The target was bS6, a protein of the small ribosomal subunit, from the Patescibacteria group. The site lay on the face and exposed edge of its beta sheet, with parts of a neighbouring loop and helix.

Target sequence: MAKEKWTYRLIFELDPSFKTEDCESVFDGIKFFGKGFGITFDKPESMGTKELAYEINGFNRAGFWVMRFLLDKKKSFDAFNVFLNREKKIIRYLILKI

The starting design was a 74-residue minibinder: MLSFRALAILLYPIKEELKEAKSKKAIKKVGKKLLKLLKEQGIEVVGVSGKTGRSIIRAVIEYFEAMAEKEINQ

Computed backbone of the complex, before any changes:
Amino acid sequence: MAKEKWTYRLIFELDPSFKTEDCESVFDGIKFFGKGFGITFDKPESMGTKELAYEINGFNRAGFWVMRFLLDKKKSFDAFNVFLNREKKIIRYLILKI
Amino acid sequence: MLSFRALAILLYPIKEELKEAKSKKAIKKVGKKLLKLLKEQGIEVVGVSGKTGRSIIRAVIEYFEAMAEKEINQ
């Protein structure tokens, strides 16, 4: 894993039955909001459908997605977290810096 | 940083401690252990759904298990 340029990971979980159009709508919203905040995203990657340890909002399975990203300036993630928390299509999300 | 497989192994005791944590205080203690282990590997949690301490810990562990699984199935 030497020389990784993409230092951040946005991991998020979607309805496993979503079609490509539904998923792309979520990706586009994330990219659009992030652009205004100085975030550049890599391509979304599917991690597959996984069983959840417990039911969340009626889901016992979820489609797991990762979008790697760069932040142009060191900034608080408060506004980004608010956006992600308000996105009703996202079952759960996590942001890691690696 | 350890491989995803090694990270999943490292985090397994945290997963077991979470099963036994019955109070908010116990869950917070498990969460602090998790963050310390991740920081030692150069990993920082900088955003997460604000549901519960338990769901946050599980989300982190499930991510690394998924990455380890993908690594094995390569």

The binder's first strand paired with the target's edge strand through backbone hydrogen bonds to target Y93, I95 and K97, while its third helix lay across the sheet. All structures and binding effects described here were predicted by computer, and none was measured. Each trial mutated the running best, which was replaced only when a variant came out ahead.

The first trial scored E62D, in the binder's third helix, against the starting design, and its predicted binding was judged better. The glutamate had formed a salt bridge with target R92 but lay near the negative target E13. Aspartate kept the bridge, no longer approached E13, and rested against target F64 and R92. Binder Y63 also gained a hydrogen bond to target R9. The shorter acid probably kept the attraction while escaping the repulsion. E62D was carried forward.

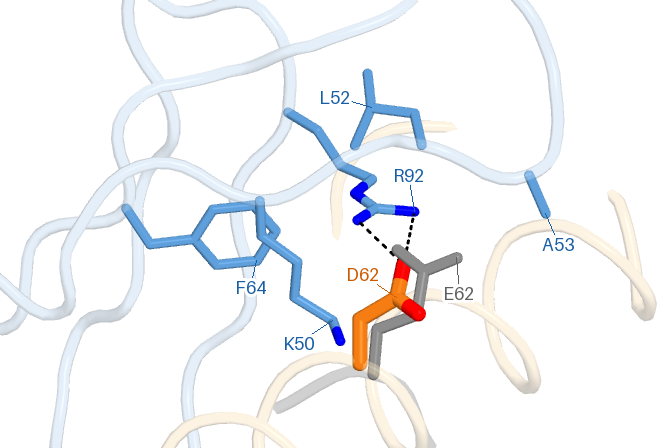
E62D with target K50, L52, A53, F64 and R92, showing the old side chain in gray, the new one in orange and target residues in blue. Throughout, dashed lines are the polar contacts of just the one model drawn; some don't hold up in repeat predictions, and the text doesn't count them.

The predicted consequence of G47W, in the binder's pairing strand, was weakened binding. Tryptophan kept the glycine's backbone bond to target I95, added contacts with target N81, Y93 and I95, and hydrogen-bonded to Y93. However, binder S49 lost touch with target R92. The bulky ring may have disturbed the fit along the strand despite its new contacts.

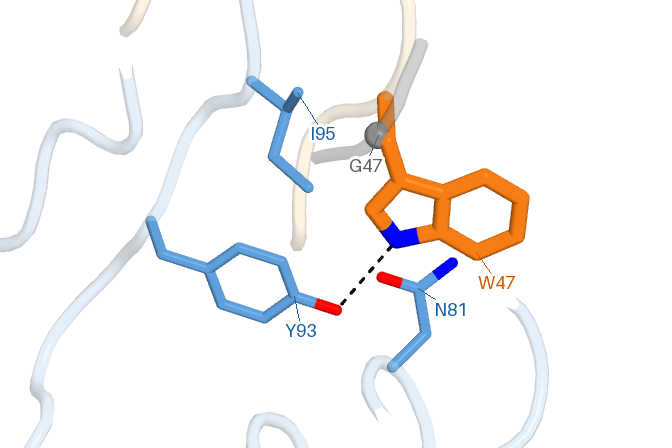
G47W beside target N81, Y93 and I95.

E69D, in the third helix, rendered the binder neither more nor less potent in the prediction. In the running best, the glutamate only grazed target K50, whereas aspartate formed a salt bridge with it. Binder K70 meanwhile lost a hydrogen bond to the backbone of target S46. The changes may have cancelled, and E69 stayed.

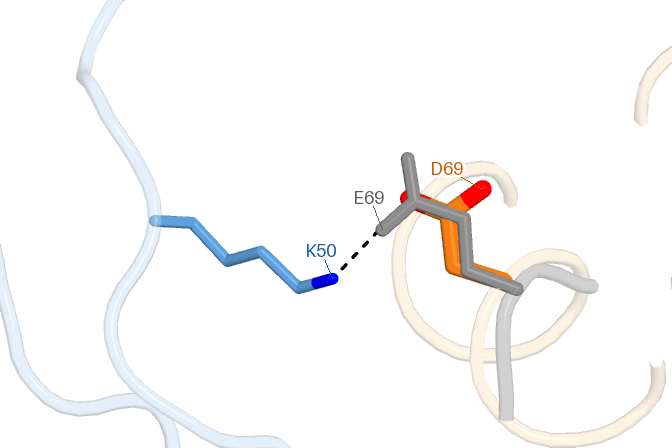
E69D beside target K50.

R54M and V60A, made together in the third helix, appeared to impair modelled binding. Methionine lost the arginine's hydrogen bond to target Y54 and found no lasting partner. Alanine hardly reached target L94, which the valine had covered, and binder F64 came away from target L96. Either the lost polar bond or the thinner hydrophobic packing could have been responsible.

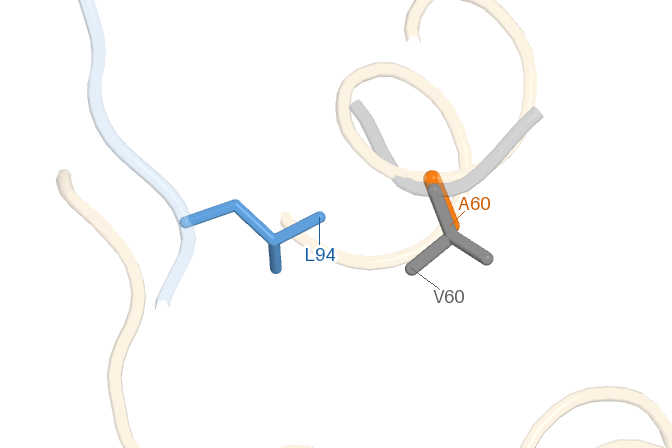
V60A beside target L94.

With G47S, the binder was predicted to grip the target about the same. Serine preserved the backbone pairing with target I95 and added a hydrogen bond to target N81. A small side chain seemed to fit where tryptophan had been costly, though the new bond brought no clear benefit. Glycine was retained.

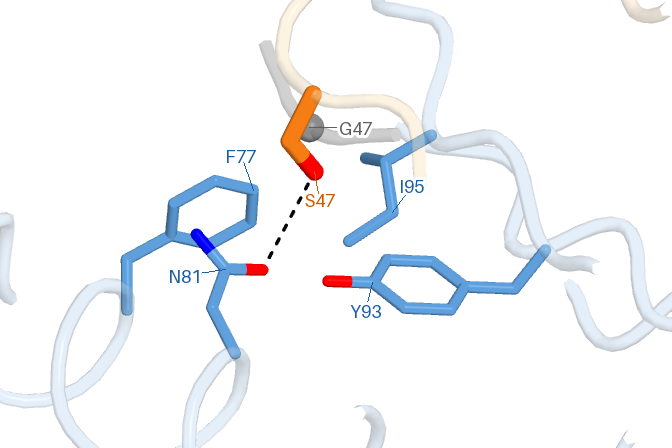
G47S with target F77, N81, Y93 and I95.

The variant combining S49L, just past the binder's strand, and V60Y, in its third helix, was judged far worse in computed binding. Leucine kept the backbone pairing with target Y93 and reached target N85, but lacked the serine's side-chain hydrogen bond to the Y93 backbone. Tyrosine still touched target L94, while binder F64 lost target L96. New contacts from binder S55 to target Y54 and R92 suggested that the larger residues had shifted the helix, but neither mutation could be blamed alone.

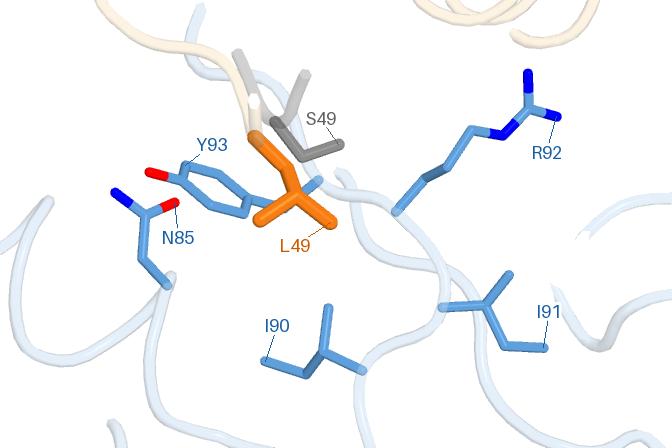
S49L with target N85, I90, I91, R92 and Y93.

The expected consequence of M67E, in the third helix, was strengthened binding. Methionine had rested against target M47. Glutamate preserved that contact and added a salt bridge to target R9, so its carbon chain apparently served for packing while its tip met a positive charge. M67E joined E62D in the running best.

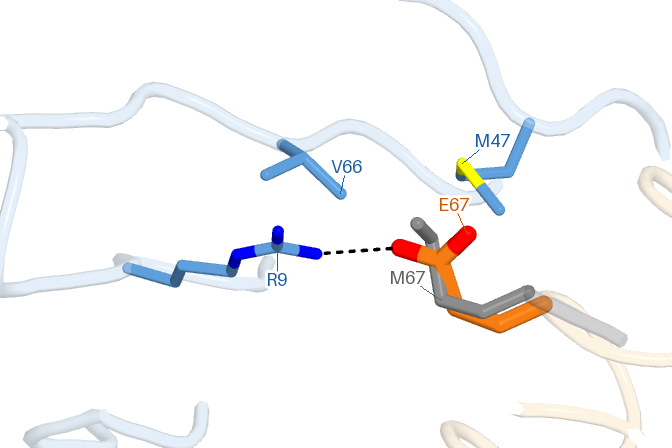
M67E with target R9, M47 and V66.

E67K rendered the binder less potent in the model. Lysine also lay against target M47, but it replaced the salt bridge to target R9 with a close approach of positive charges. Since methionine, glutamate and lysine all touched M47, charge was the likeliest reason for their differences. Glutamate stayed.

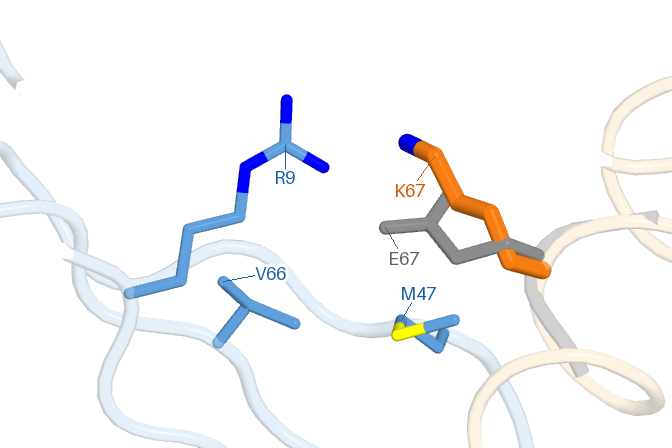
E67K with target R9, M47 and V66.

Y63Q, on the face of the third helix that met the sheet, appeared to impair predicted binding severely. The tyrosine had covered target I11, L94 and L96 and hydrogen-bonded to target R9. Glutamine kept only the I11 contact, and binder E65 lost a salt bridge with target K50. A flexible polar side chain was probably a poor cover for this hydrophobic patch.

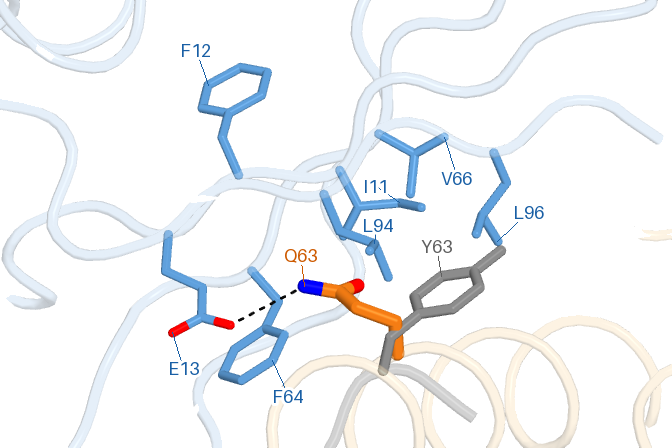
Y63Q with target I11, F12, E13, F64, V66, L94 and L96.

With Y63V, the binder was predicted to grip the target far worse. Valine touched target I11, M47 and V66, but gave up L94, L96 and the hydrogen bond to R9. Binder I43 also lost target L96, and binder D62 lost target F64. Hydrophobic character alone seemed insufficient: both replacements lacked the tyrosine's broad ring and its bond to R9. Y63 was kept.

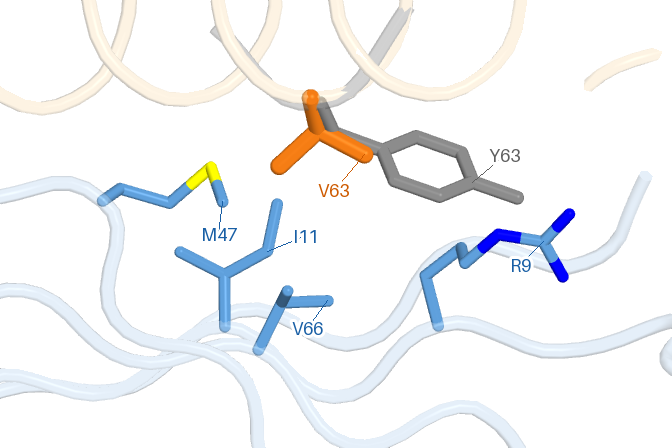
Y63V with target R9, I11, M47 and V66, with the old binder laid onto the new pose.

S49G was compared with the running best, and its computed binding was judged worse. Glycine maintained the backbone pairing with target Y93 but lost the serine's side-chain hydrogen bond and its contacts with target R92 and Y93. The bridge from binder E65 to target K50 also disappeared. The serine may have helped secure the end of the paired strand.

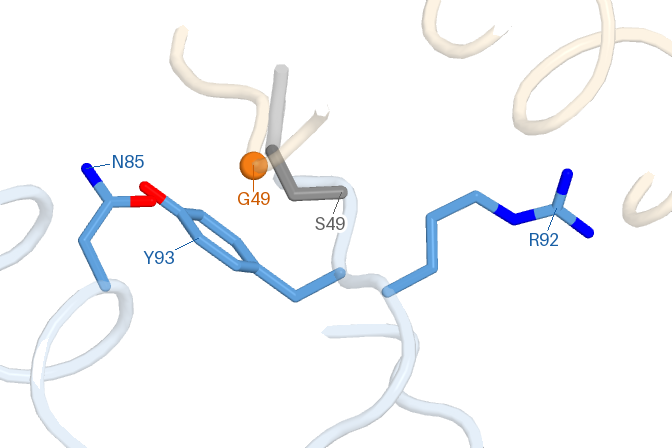
S49G with target N85, R92 and Y93.

The predicted consequence of S49N was weakened binding. Asparagine reproduced the serine's contacts with target R92 and Y93, including the hydrogen bonds, although binder E65 again lost target K50. The local contacts did not explain the decline. Serine stayed, and its particular size and geometry may have mattered as much as its ability to hydrogen-bond.

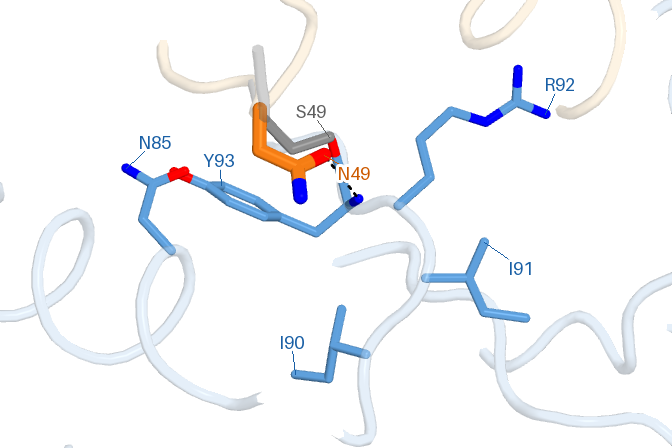
S49N with target N85, I90, I91, R92 and Y93.

V45I in the strand and A66L in the third helix together rendered the binder more potent in the prediction. Isoleucine extended the valine's contact with target L96 to include L94. Leucine reached target M47 and F64 as well as K50, which the alanine had already touched. Binder Y63 gained target V66, while binder E69 lost a salt bridge to target K50. Fuller hydrophobic packing was the likely benefit, though the credit could not be divided. Both mutations were carried forward.

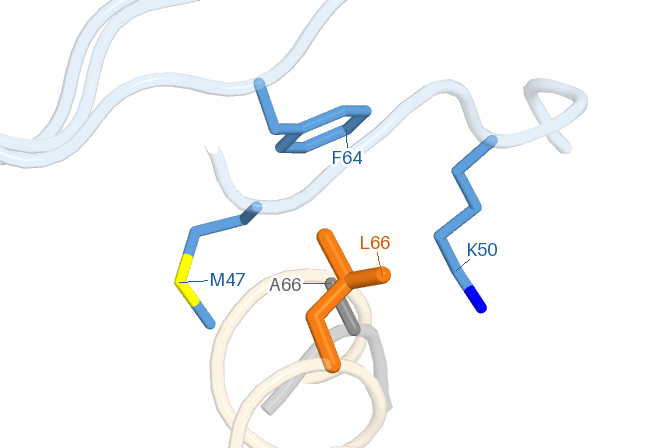
A66L with target M47, K50 and F64.

V48A, in the binder's strand, appeared to have no effect on modelled binding. Alanine gave up the valine's contact with target L94 and made a backbone hydrogen bond with target Y93, while binder F64 lost target L96. Binder I45 and V60 may have covered L94 well enough without it. Valine remained in the running best.

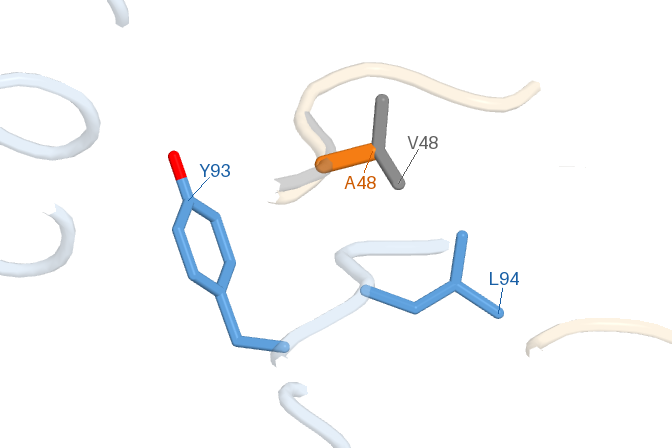
V48A with target Y93 and L94.

With I72E, near the end of the third helix, the binder was expected to grip the target about the same. Neither side chain made lasting contact with the target, so the added charge presumably had nothing to act on. The mutation was not adopted.

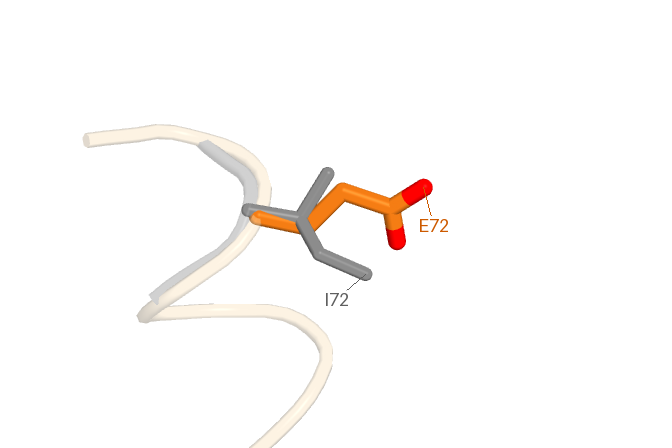
I72E, with no target residue close enough to be drawn.

The variant carrying G47A in the strand and R58F in the third helix was judged equivalent in predicted binding. Alanine kept the backbone bond to target I95 and added a side-chain contact with it. Phenylalanine lay against target A53 and Y54 as the arginine had, suggesting that this contact did not require a charge. Elsewhere, binder V46 gained target K97, while binder M1 lost target I98 and binder V48 lost target L94. Neither mutation was kept.

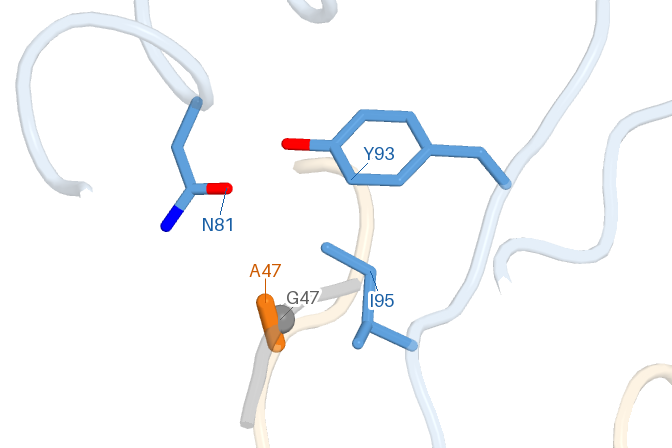
G47A with target N81, Y93 and I95.

The computed consequence of F64H, in the binder's third helix, was preserved binding. Histidine only brushed target L96, against which the phenylalanine had rested. Binder I43 also lost target I98, and binder E67 lost its bridge to target R9. The contacts did not explain why these losses were tolerated. Phenylalanine stayed.

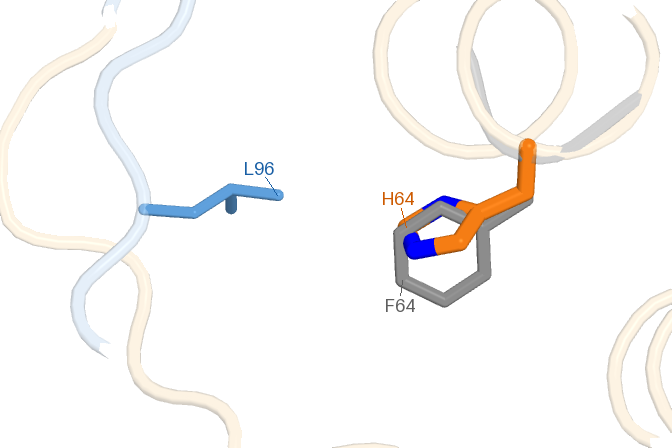
Binder F64H beside target L96.

F4K, in the binder's first helix, rendered it less potent in the model. The phenylalanine had lain against target R9, and lysine put a positive charge there instead. As with E67K, repulsion from R9 was a plausible cause, here combined with the loss of the aromatic contact. F4 was retained.

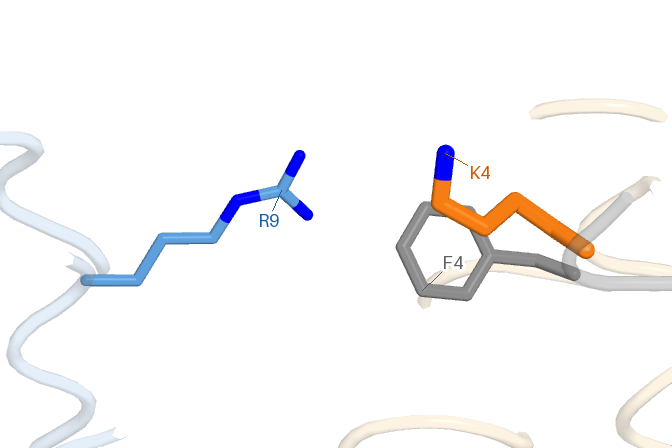
F4K beside target R9.

S3G, near the binder's N terminus, and D62L, in the third helix, together appeared to impair predicted binding. Position 3 had no lasting target contact as either residue. Leucine still touched target F64 but lost the aspartate's salt bridge with target R92 and its contact with target K50, and several contacts shifted elsewhere. The missing bridge was the more obvious explanation, though an effect of the glycine could not be excluded. Both mutations were dropped.

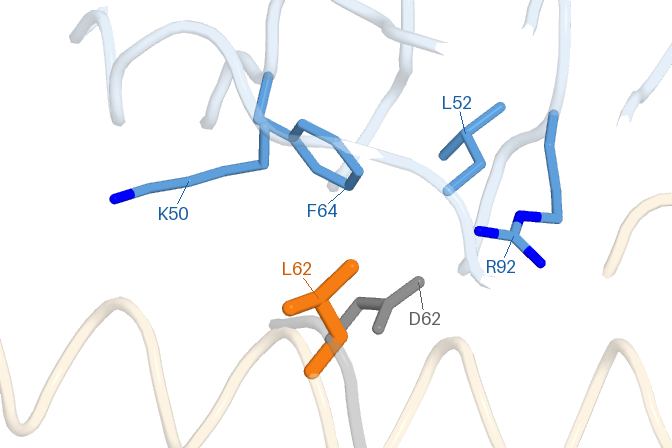
D62L with target K50, L52, F64 and R92.

The overall best design carried V45I, E62D, A66L and M67E. It was predicted to bind far better than the starting design, with a confidently modelled interface.

Final sequence: MLSFRALAILLYPIKEELKEAKSKKAIKKVGKKLLKLLKEQGIEIVGVSGKTGRSIIRAVIDYFELEAEKEINQ

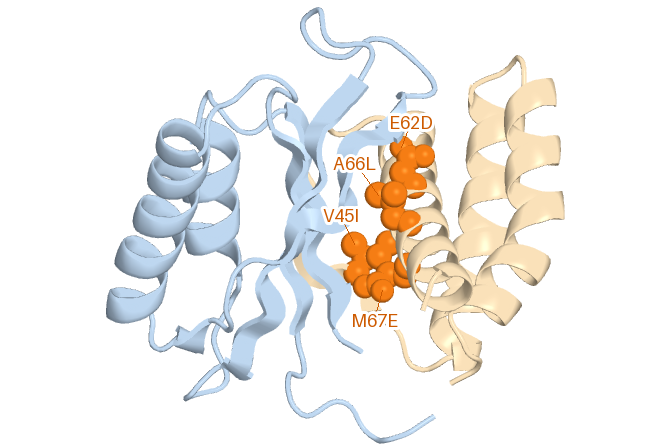
The final complex, with the target in pale blue, the binder in pale orange and the side chains that differ from the start as orange spheres.

Overall, the predictions favored a binder that paired a strand with target Y93, I95 and K97 and covered the adjacent hydrophobic sheet. Binder Y63 was the most sensitive position tested alone, with its ring over target I11 and L96 and a hydrogen bond to target R9. Around it, the favored design placed I45 and V60 against target L94, and L66 against target M47 and F64, although these binder positions were only mutated in pairs. Serine was preferred at binder position 49, and position 47 accepted small residues.

The predictions also favored acids facing the target's arginines: a short aspartate at binder position 62, which reached target R92 while avoiding target E13, and a glutamate at position 67 for target R9. Binder positions 48, 64, 69 and 72 tolerated the substitutions tried. The changes to avoid, by these predictions, were positive charge near target R9 from binder position 4 or 67, a bulky ring at 47, replacement of the serine at 49, and loss of the tyrosine at 63.